# Nanobody variants against a PD(D/E)XK endonuclease domain

The target is a PD(D/E)XK endonuclease domain-containing protein from Pseudomonadota, possibly a single domain of it. The binder is a 124-residue nanobody, numbered sequentially along its chain.

Target: MTSQPLLSGLRLPPVDLPAPAAHDLRHWPNLTSAAVCHHAKQLGAAGEALFDAQTLCFGELSLAVGEFFPFDRLILRAPRPLRVQVKTVTLPSPRGYSVEPRKGYRGSPQGMRRYEDDDFDLLAIVILRESVIAYTADMAPRHHVPLSAITHLRRDPRASFDAALAAIEEAALGSTLPAAPSISAEA

Starting nanobody: QVQLQESGGGLVQAGGSLRLSCAASEHTSSLDGYGWFRQAPGKEREFVAAIISSFGFTYYADSVKGRFTISRDNAKRTQYLQMSSLKPEDTAVYYCAAQEPRLFSLDPSDWDYWGQGTQVTVSS

Computed backbone of the complex, before any changes:
């Protein structure tokens, strides 16, 4: 882009804004937990945008799906599309980043719910402040990405994605074996 | 209660190869870190290799990089250590271990479950 100077003589009056709330995003990436909680939807959208950008670089195409689905993206692949849940984490703990894919409102009548194993195929954990993503097909109730893994994710961003795809393929081969009561289910 | 059992240890000539296996008696959804440590006579137990199976992240001690490969088969609840280009200094009792994912660490004191050990002896 060619550099263009600001328009000569243009002066805008100062804008009198209210004092920033305790949830000020202007300190990105060094945010308080209050700021992260207050802007969770915006930061989640940023995480999904990073997912889209990275998987495009992997050569993958995906569709965003509506909020009523138990997943966020559908990666268009043979033999069938992959359902992807995208979870954004921003604040580290001393040893890394923790994710519980089935977080819910703890005080609600139903409490916290675990996603079902058949709700999605792939979990993408976006570590937003580091601009890296860890992928897994493991449907454990909690995942932890150690700080030592950030370097691995940056140097080889598709390694965990490829490992997750291999695990999905391996599980699919197991599921094509005939069940004891059904012969017609043979693959 | 998870119990770990190593197999595949033995005597091998320098330059040779050996594959260690470690099977778990039962699977829990909380286990994700799997590893191998070793202890030579008169020395403290030292880290050899580890894998975080949910992501495929692998870690190796500098002394074994390029020669050893860790892998995990979750369906069989078994982790493997493929050892190649073995040297006499690789002689030790090899222990498999597993750890809860909340605090991944290479420090032996942070690992929750341990096998009984299998002897690997590399002759010159």
């Amino acid at each position: 882009m060619t550099s263009q100077p600001l328009l000569s003589g243009l002066r805008l009056p100062p804008v009198d804004l209210p004092a920033p709330a305790a949830h000020d995003l202007r300190h990105w990436p060094n945010l308080t937990s209050a700021a992260v909680c207050h802007h969770a939807k915006q930061l989640g959208a940023a995480g999904e945008a990073l997912f889209d950008a990275q998987t495009l670089c992997f050569g993958e195409l995906s569709l965003a799906v509506g909020e009523f689905f138990p997943f966020d993206r559908l990666i268009l692949r043979a033999p069938r599309p992959l359902r992807v849940q995208v979870k954004t984490v921003t604040l580290p703990s001393p040893r890394g980043y923790s994710v519980e894919p089935r977080k819910g409102y703890r005080g609600s009548p139903q409490g916290m719910r675990r996603y079902e194993d058949d709700d999605f195929d792939l979990l993408a954990i976006v570590i937003l402040r580091e601009s890296v993503i860890a992928y897994t097909a493991d449907m454990a109730p909690r995942h932890h990405v150690p700080l030592s893994a950030i370097t691995h994710l940056r140097r080889d961003p598709r390694a965990s994605f490829d490992a997750a795809l291999a695990a999905i393929e391996e599980a699919a081969l197991g599921s094509t074996l005939p069940a004891a009561p059904s012969i017609s289910a043979e693959a | 209660q998870v119990q770990l059992q190593e197999s595949g240890g033995g005597l091998v000539q320098a330059g040779g190869s050996l594959r260690l296996s470690c099977a778990a008696s039962e699977h829990t959804s909380s286990l994700d870190g799997y590893g191998w440590f070793r202890q030579a006579p008169g020395k403290e137990r030292e880290f050899v290799a580890a894998i975080i199976s949910s992501f495929g992240f692998t870690y190796y001690a500098d002394s074994v990089k390029g020669r050893f490969t860790i892998s995990r088969d979750n369906a069989k609840r078994t982790q493997y250590l493929q050892m190649s280009s073995l040297k006499p200094e690789d002689t030790a009792v090899y222990y498999c271990a597993a750890q809860e994912p909340r605090l991944f660490s290479l420090d032996p004191s942070d690992w929750d479950y341990w096998g009984q050990g299998t002897q690997v002896t590399v002759s010159s």

The target site combines a largely nonpolar strand surface (Ile125, Ala134 to Thr136, His143 to Pro146) with helices carrying Ala149, Leu153 and Ala163. Loops add the charged Arg95, Asp138 and Arg142.

All structures are computed, and every verdict on binding comes from a prediction, not a measurement. Each variant is built on the best design so far, called the reference.

## 1. I52W

I52W is predicted to bind more weakly than the starting design. In CDR2, Ile52 rests against the target's Pro146, whereas the tryptophan variant has no reliable pose. The indole may be too bulky for this spot.

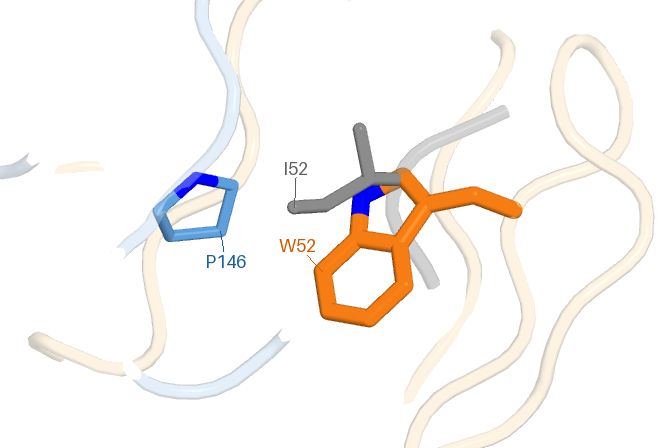
I52W beside target Pro146, with the old side chain gray, the new one orange and target residues blue. Throughout, dashed lines are the polar contacts of just the one model drawn; some don't hold up in repeat predictions, and the text doesn't count them.

## 2. F55I/P101L

With F55I/P101L, predicted affinity is lower. CDR2's Phe55 covers the target's Ile125, Ala134 to Thr136, His143 and Val145, while CDR3's Pro101 only grazes His144. The variant cannot be placed with confidence. Losing the broad aromatic ring is a plausible cause, though neither mutation is tested alone.

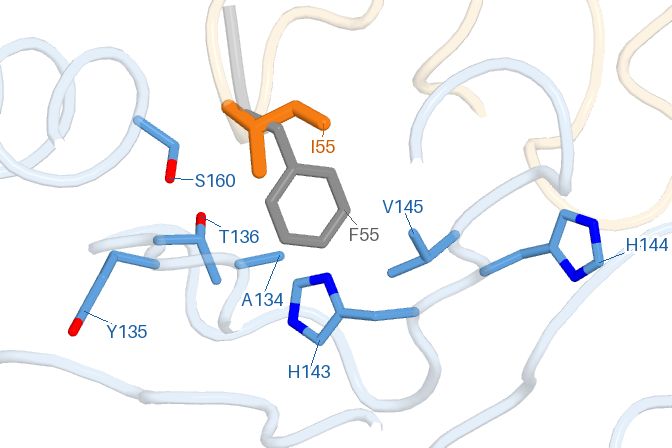
F55I laid onto the reference pose, near target Ala134, Tyr135, Thr136 and Val145.

## 3. F57L/F104Y

F57L/F104Y comes out behind in the prediction. Phe57 in CDR2 lies against the target's Ala149 and Leu153, and Phe104 in CDR3 against Pro146. The pair shrinks one hydrophobic side chain and adds a hydroxyl to the other. With the resulting pose uncertain, either could be responsible.

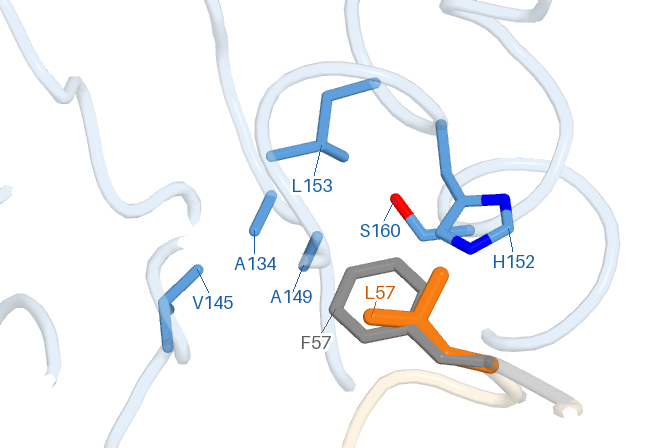
F57L laid onto the reference pose, near target Ala149, His152 and Leu153.

## 4. F57G

The modelled interaction gets weaker with F57G. Glycine removes the side chain that covers the target's Ala149 and Leu153, and no dependable pose emerges. This helical patch probably needs a hydrophobic partner.

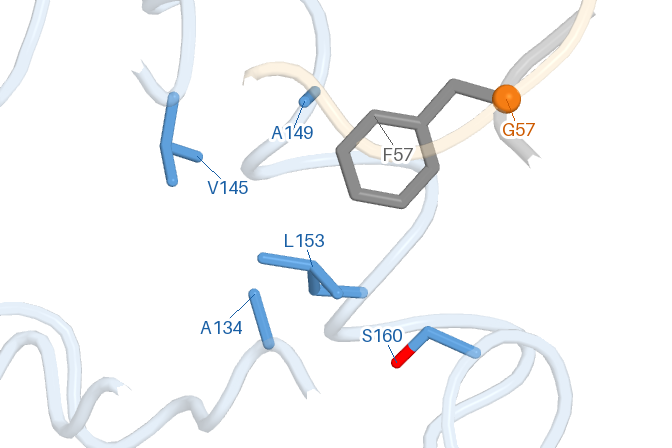
F57G laid onto the reference pose, near target Ala149 and Leu153.

## 5. F57Y/F104N

Predicted affinity is lower for F57Y/F104N. Both mutations put polar groups where phenylalanines meet nonpolar target residues, Ala149 and Leu153 for position 57 and Pro146 for position 104. Burying such groups could be costly, but no trustworthy pose is available to check this.

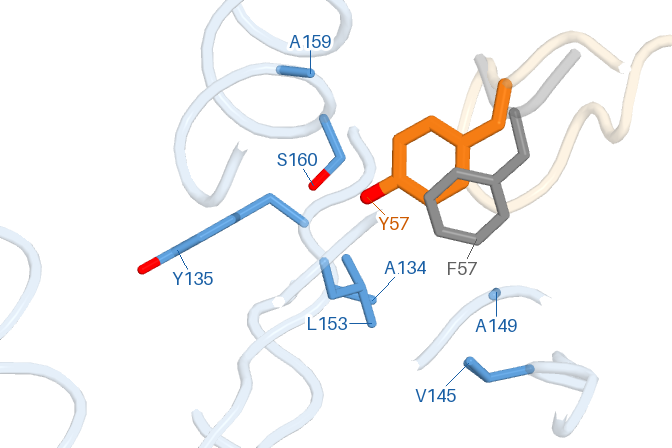
F57Y laid onto the reference pose, near target Ala149, Leu153 and Ala159.

## 6. P101A

P101A comes out ahead in the prediction and becomes the reference. Like the proline, Ala101 only brushes the target's His144, and the binder's Leu103 no longer packs against Arg95. These contacts do not explain the gain. Removing the proline ring may let CDR3 settle differently.

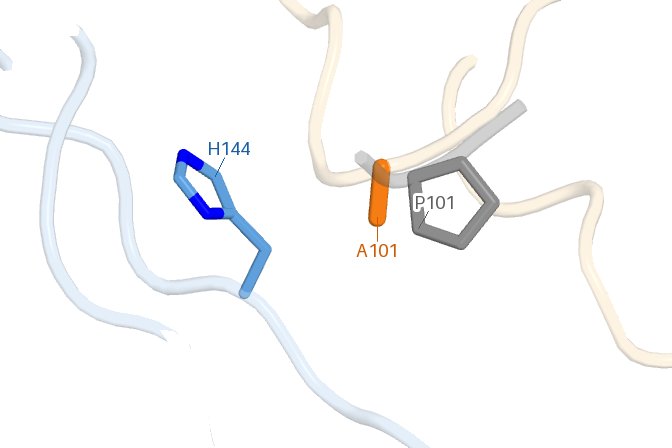
P101A beside target His144.

## 7. F55Y/Y59F

F55Y/Y59F is predicted to bind much more weakly. In CDR2, Phe55 gains a hydroxyl on the largely nonpolar strand surface, while Tyr59 loses the one suited to its hydrogen bond with the target's Ser148. Either change could be costly, and the variant's pose is unreliable.

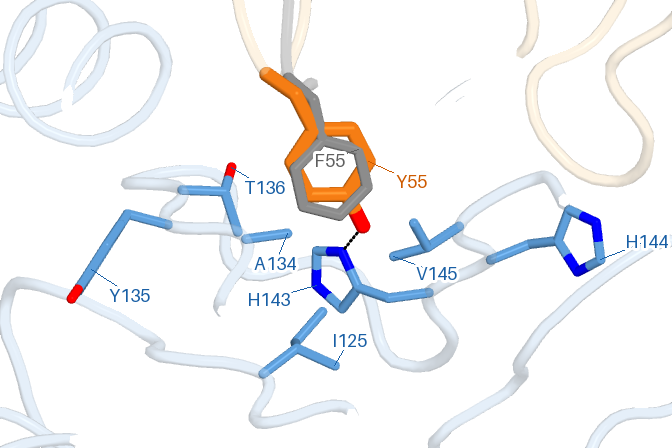
F55Y among target Ile125, Ala134, Thr136, His143 and Val145.

## 8. I52A/Y59V

With I52A/Y59V, the modelled interaction gets far weaker. The reference has Ile52 against the target's Pro146, and Tyr59 both touching and hydrogen bonding to Ser148. The shorter replacements probably cannot reach these partners, although no firm pose confirms it.

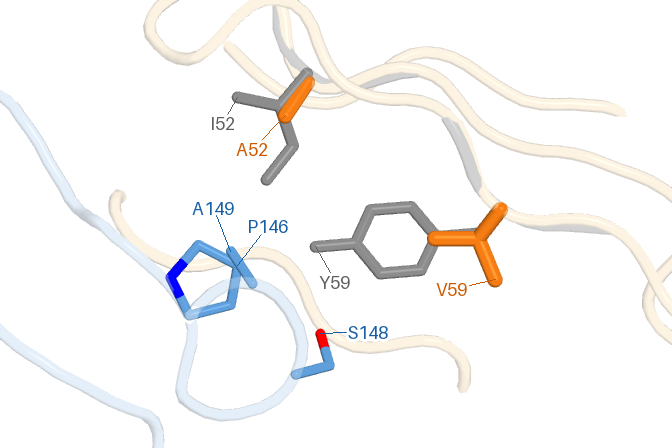
I52A/Y59V laid onto the reference pose, near target Pro146, Ser148 and Ala149.

## 9. S53W/F57L

S53W/F57L is predicted to bind much more tightly, and both mutations carry forward. CDR2 position 53 has no consistent target contact as either serine or tryptophan. Phe57 touches the target's Pro146, Ala149 and Leu153. Leu57 gives up Pro146, keeps the other two and adds His152, Ala159 and Ser160.

The binder's Tyr59 trades its earlier Ser148 hydrogen bond for bonds to the backbone of Ser148 and Ala149, and framework Arg72 now bonds to the backbone of Ala163. Branched leucine may let CDR2 nest better between the helices. However, F57L also appears in variant 3, which falls behind with a different partner and reference, so leucine cannot take sole credit. Trp53 might help shape the loop.

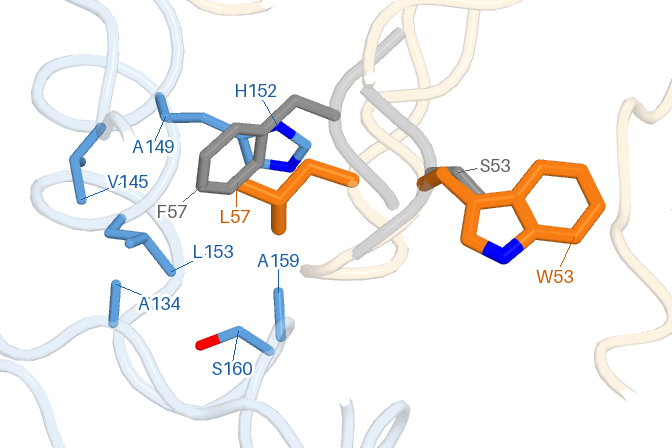
S53W/F57L with target Ala149, His152, Leu153, Ala159 and Ser160.

## 10. S54V/F55R

Predicted affinity is far lower with S54V/F55R. In the reference, CDR2's Ser54 makes a backbone hydrogen bond to the target's Thr136 and lies against Asp138, while Phe55 covers the strands. The variant has no convincing pose. A charge on that nonpolar surface is probably unfavorable, and valine may crowd its neighbors.

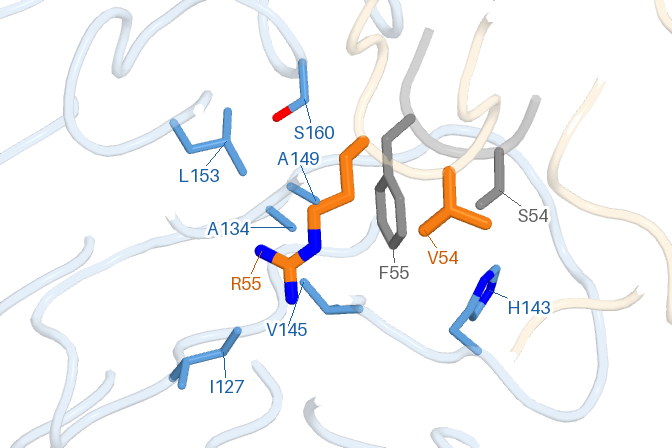
S54V/F55R laid onto the reference pose, near target Ala134, His143 and Val145.

## 11. S54M

S54M comes out far behind in the prediction. Serine sits close to the target's Thr136 and Asp138, and with methionine the placement becomes uncertain. A backbone hydrogen bond does not itself require serine, so the likelier problem is a larger, nonpolar side chain in a tight, polar spot.

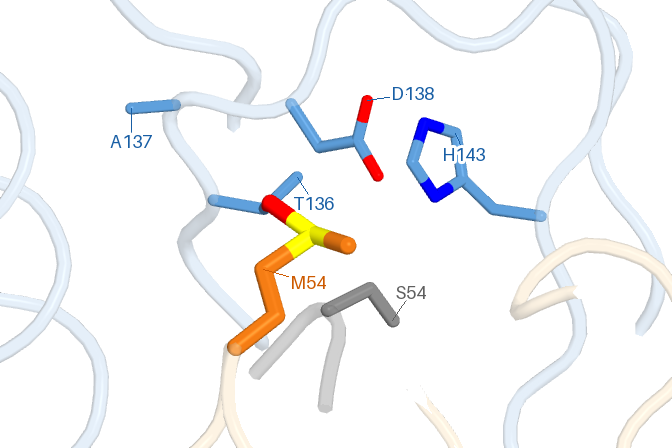
S54M near target Thr136, Asp138 and His143.

## 12. L103W/F104Y

The modelled interaction is much weaker for L103W/F104Y. In CDR3, Leu103 only skims the target's Arg95, and Phe104 leans on Pro146 and Ser148. The variant gives no reliable pose. Every variant that replaces Phe104 falls behind, hinting that it matters, but each also carries another mutation.

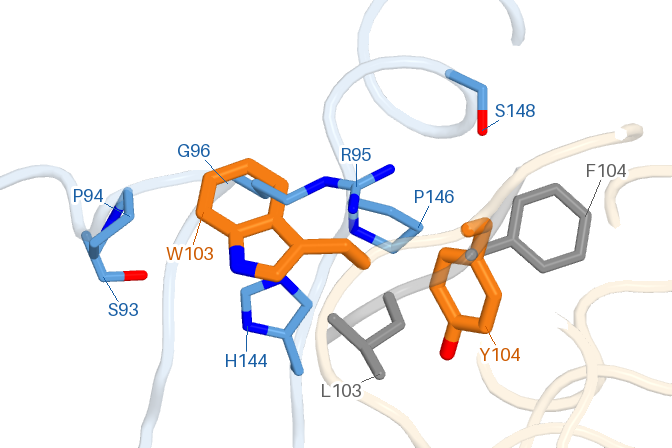
L103W/F104Y laid onto the reference pose, near target Arg95, Pro146 and Ser148.

## 13. G56R

G56R is predicted to bind far more weakly. CDR2's Gly56 scarcely meets the target's Ala163, whereas Arg56 packs against it and forms a salt bridge with Asp138. The binder's Leu103 also regains its packing on Arg95, and Asp110 its salt bridge to that residue.

However, Ser54 loses contact with Asp138, and Leu57 with Ala159 and Ser160. Arginine may push CDR2 out of its close fit, at a cost the salt bridges do not repay.

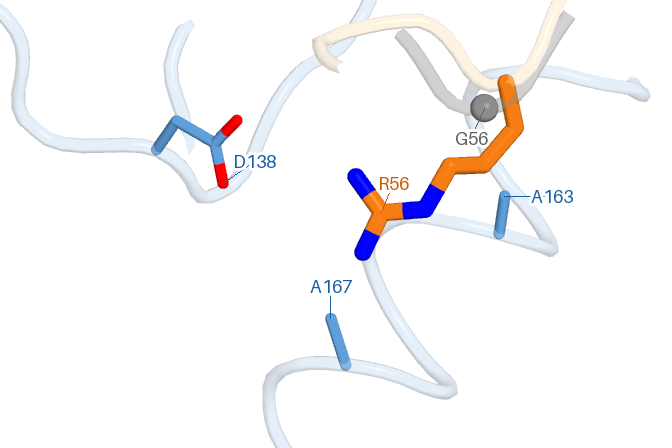
G56R with target Asp138, Ala163 and Ala167.

## 14. L57W

With L57W, predicted affinity is much lower. Leu57 fits among the target's Ala149, His152, Leu153, Ala159 and Ser160, while the tryptophan variant cannot be placed reliably. Together with F57G, this suggests a pocket that needs filling but has limited room.

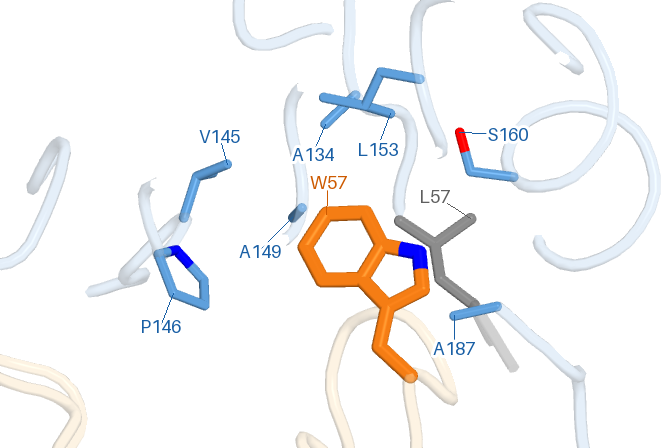
L57W laid onto the reference pose, near target Ala149, Leu153 and Ser160.

## 15. R102E/L106F

The modelled interaction gets stronger with R102E/L106F, which becomes the reference. In CDR3, Glu102 keeps the arginine's contact with the target's His144 and adds a salt bridge to Arg142. Phe106 lightly touches Ser148, where leucine has no lasting target contact, and Ala101 now packs against His144. Matching the charge of Arg142 is a plausible reason for the gain, though neither mutation is isolated.

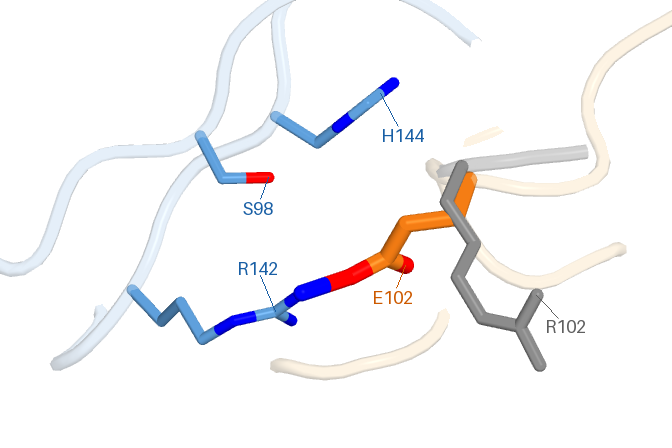
R102E with target Ser98, Arg142 and His144.

## 16. Y59R

Y59R comes out far behind in the prediction. Tyr59 hydrogen bonds to the backbone of the target's Ser148 and Ala149 and lies against Ser148 and His152. The arginine variant has no dependable pose. Arginine can donate hydrogen bonds, but probably cannot reproduce the fit of a rigid ring tipped with a hydroxyl.

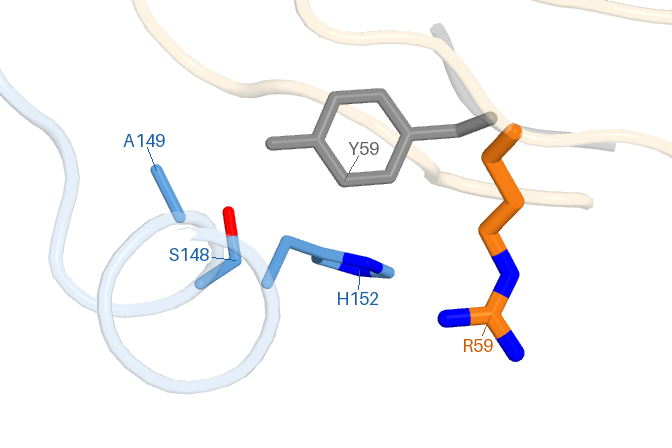
Y59R near target Ser148, Ala149 and His152.

## The final design

Variant 15 is the best overall, carrying S53W/F57L/P101A/R102E/L106F. It has a confidently modelled interface and is predicted to bind much more tightly than the starting nanobody.

Final nanobody: QVQLQESGGGLVQAGGSLRLSCAASEHTSSLDGYGWFRQAPGKEREFVAAIIWSFGLTYYADSVKGRFTISRDNAKRTQYLQMSSLKPEDTAVYYCAAQEAELFSFDPSDWDYWGQGTQVTVSS

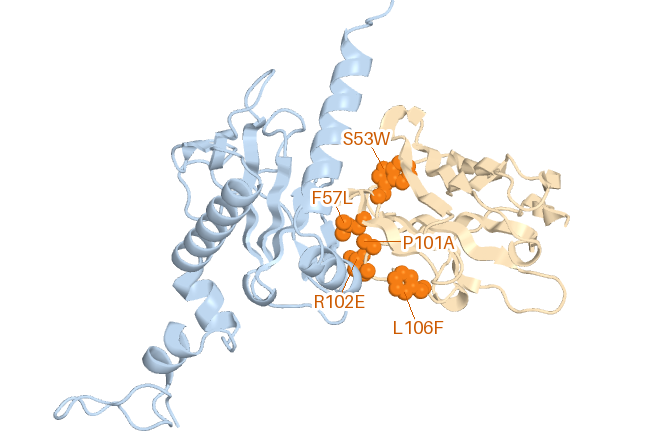
The final complex, with the target pale blue, the binder pale orange and side chains that differ from the start as orange spheres.

## What this target wants

The predictions favor an interface carried by CDR2, with hydrophobic side chains of the right size. Phe55 covers the target's strands, Ile52 meets Pro146, and Leu57, introduced with Trp53, sits between the helices. Small residues suit positions 54 and 56. Tyr59 and framework Arg72 add hydrogen bonds to the target's backbone.

In CDR3, the predictions favor alanine over proline at 101, retaining Phe104, and an acidic Glu102 facing the target's Arg142, introduced with Phe106. The evidence for positions 53, 55, 102, 104 and 106 comes only from paired mutations.

The changes to avoid are tryptophan at 52 or 57, glycine at 57, long side chains at 54 or 56, and replacing Phe55 or Tyr59. In these models, an added salt bridge does not appear to compensate for disturbed CDR2 packing.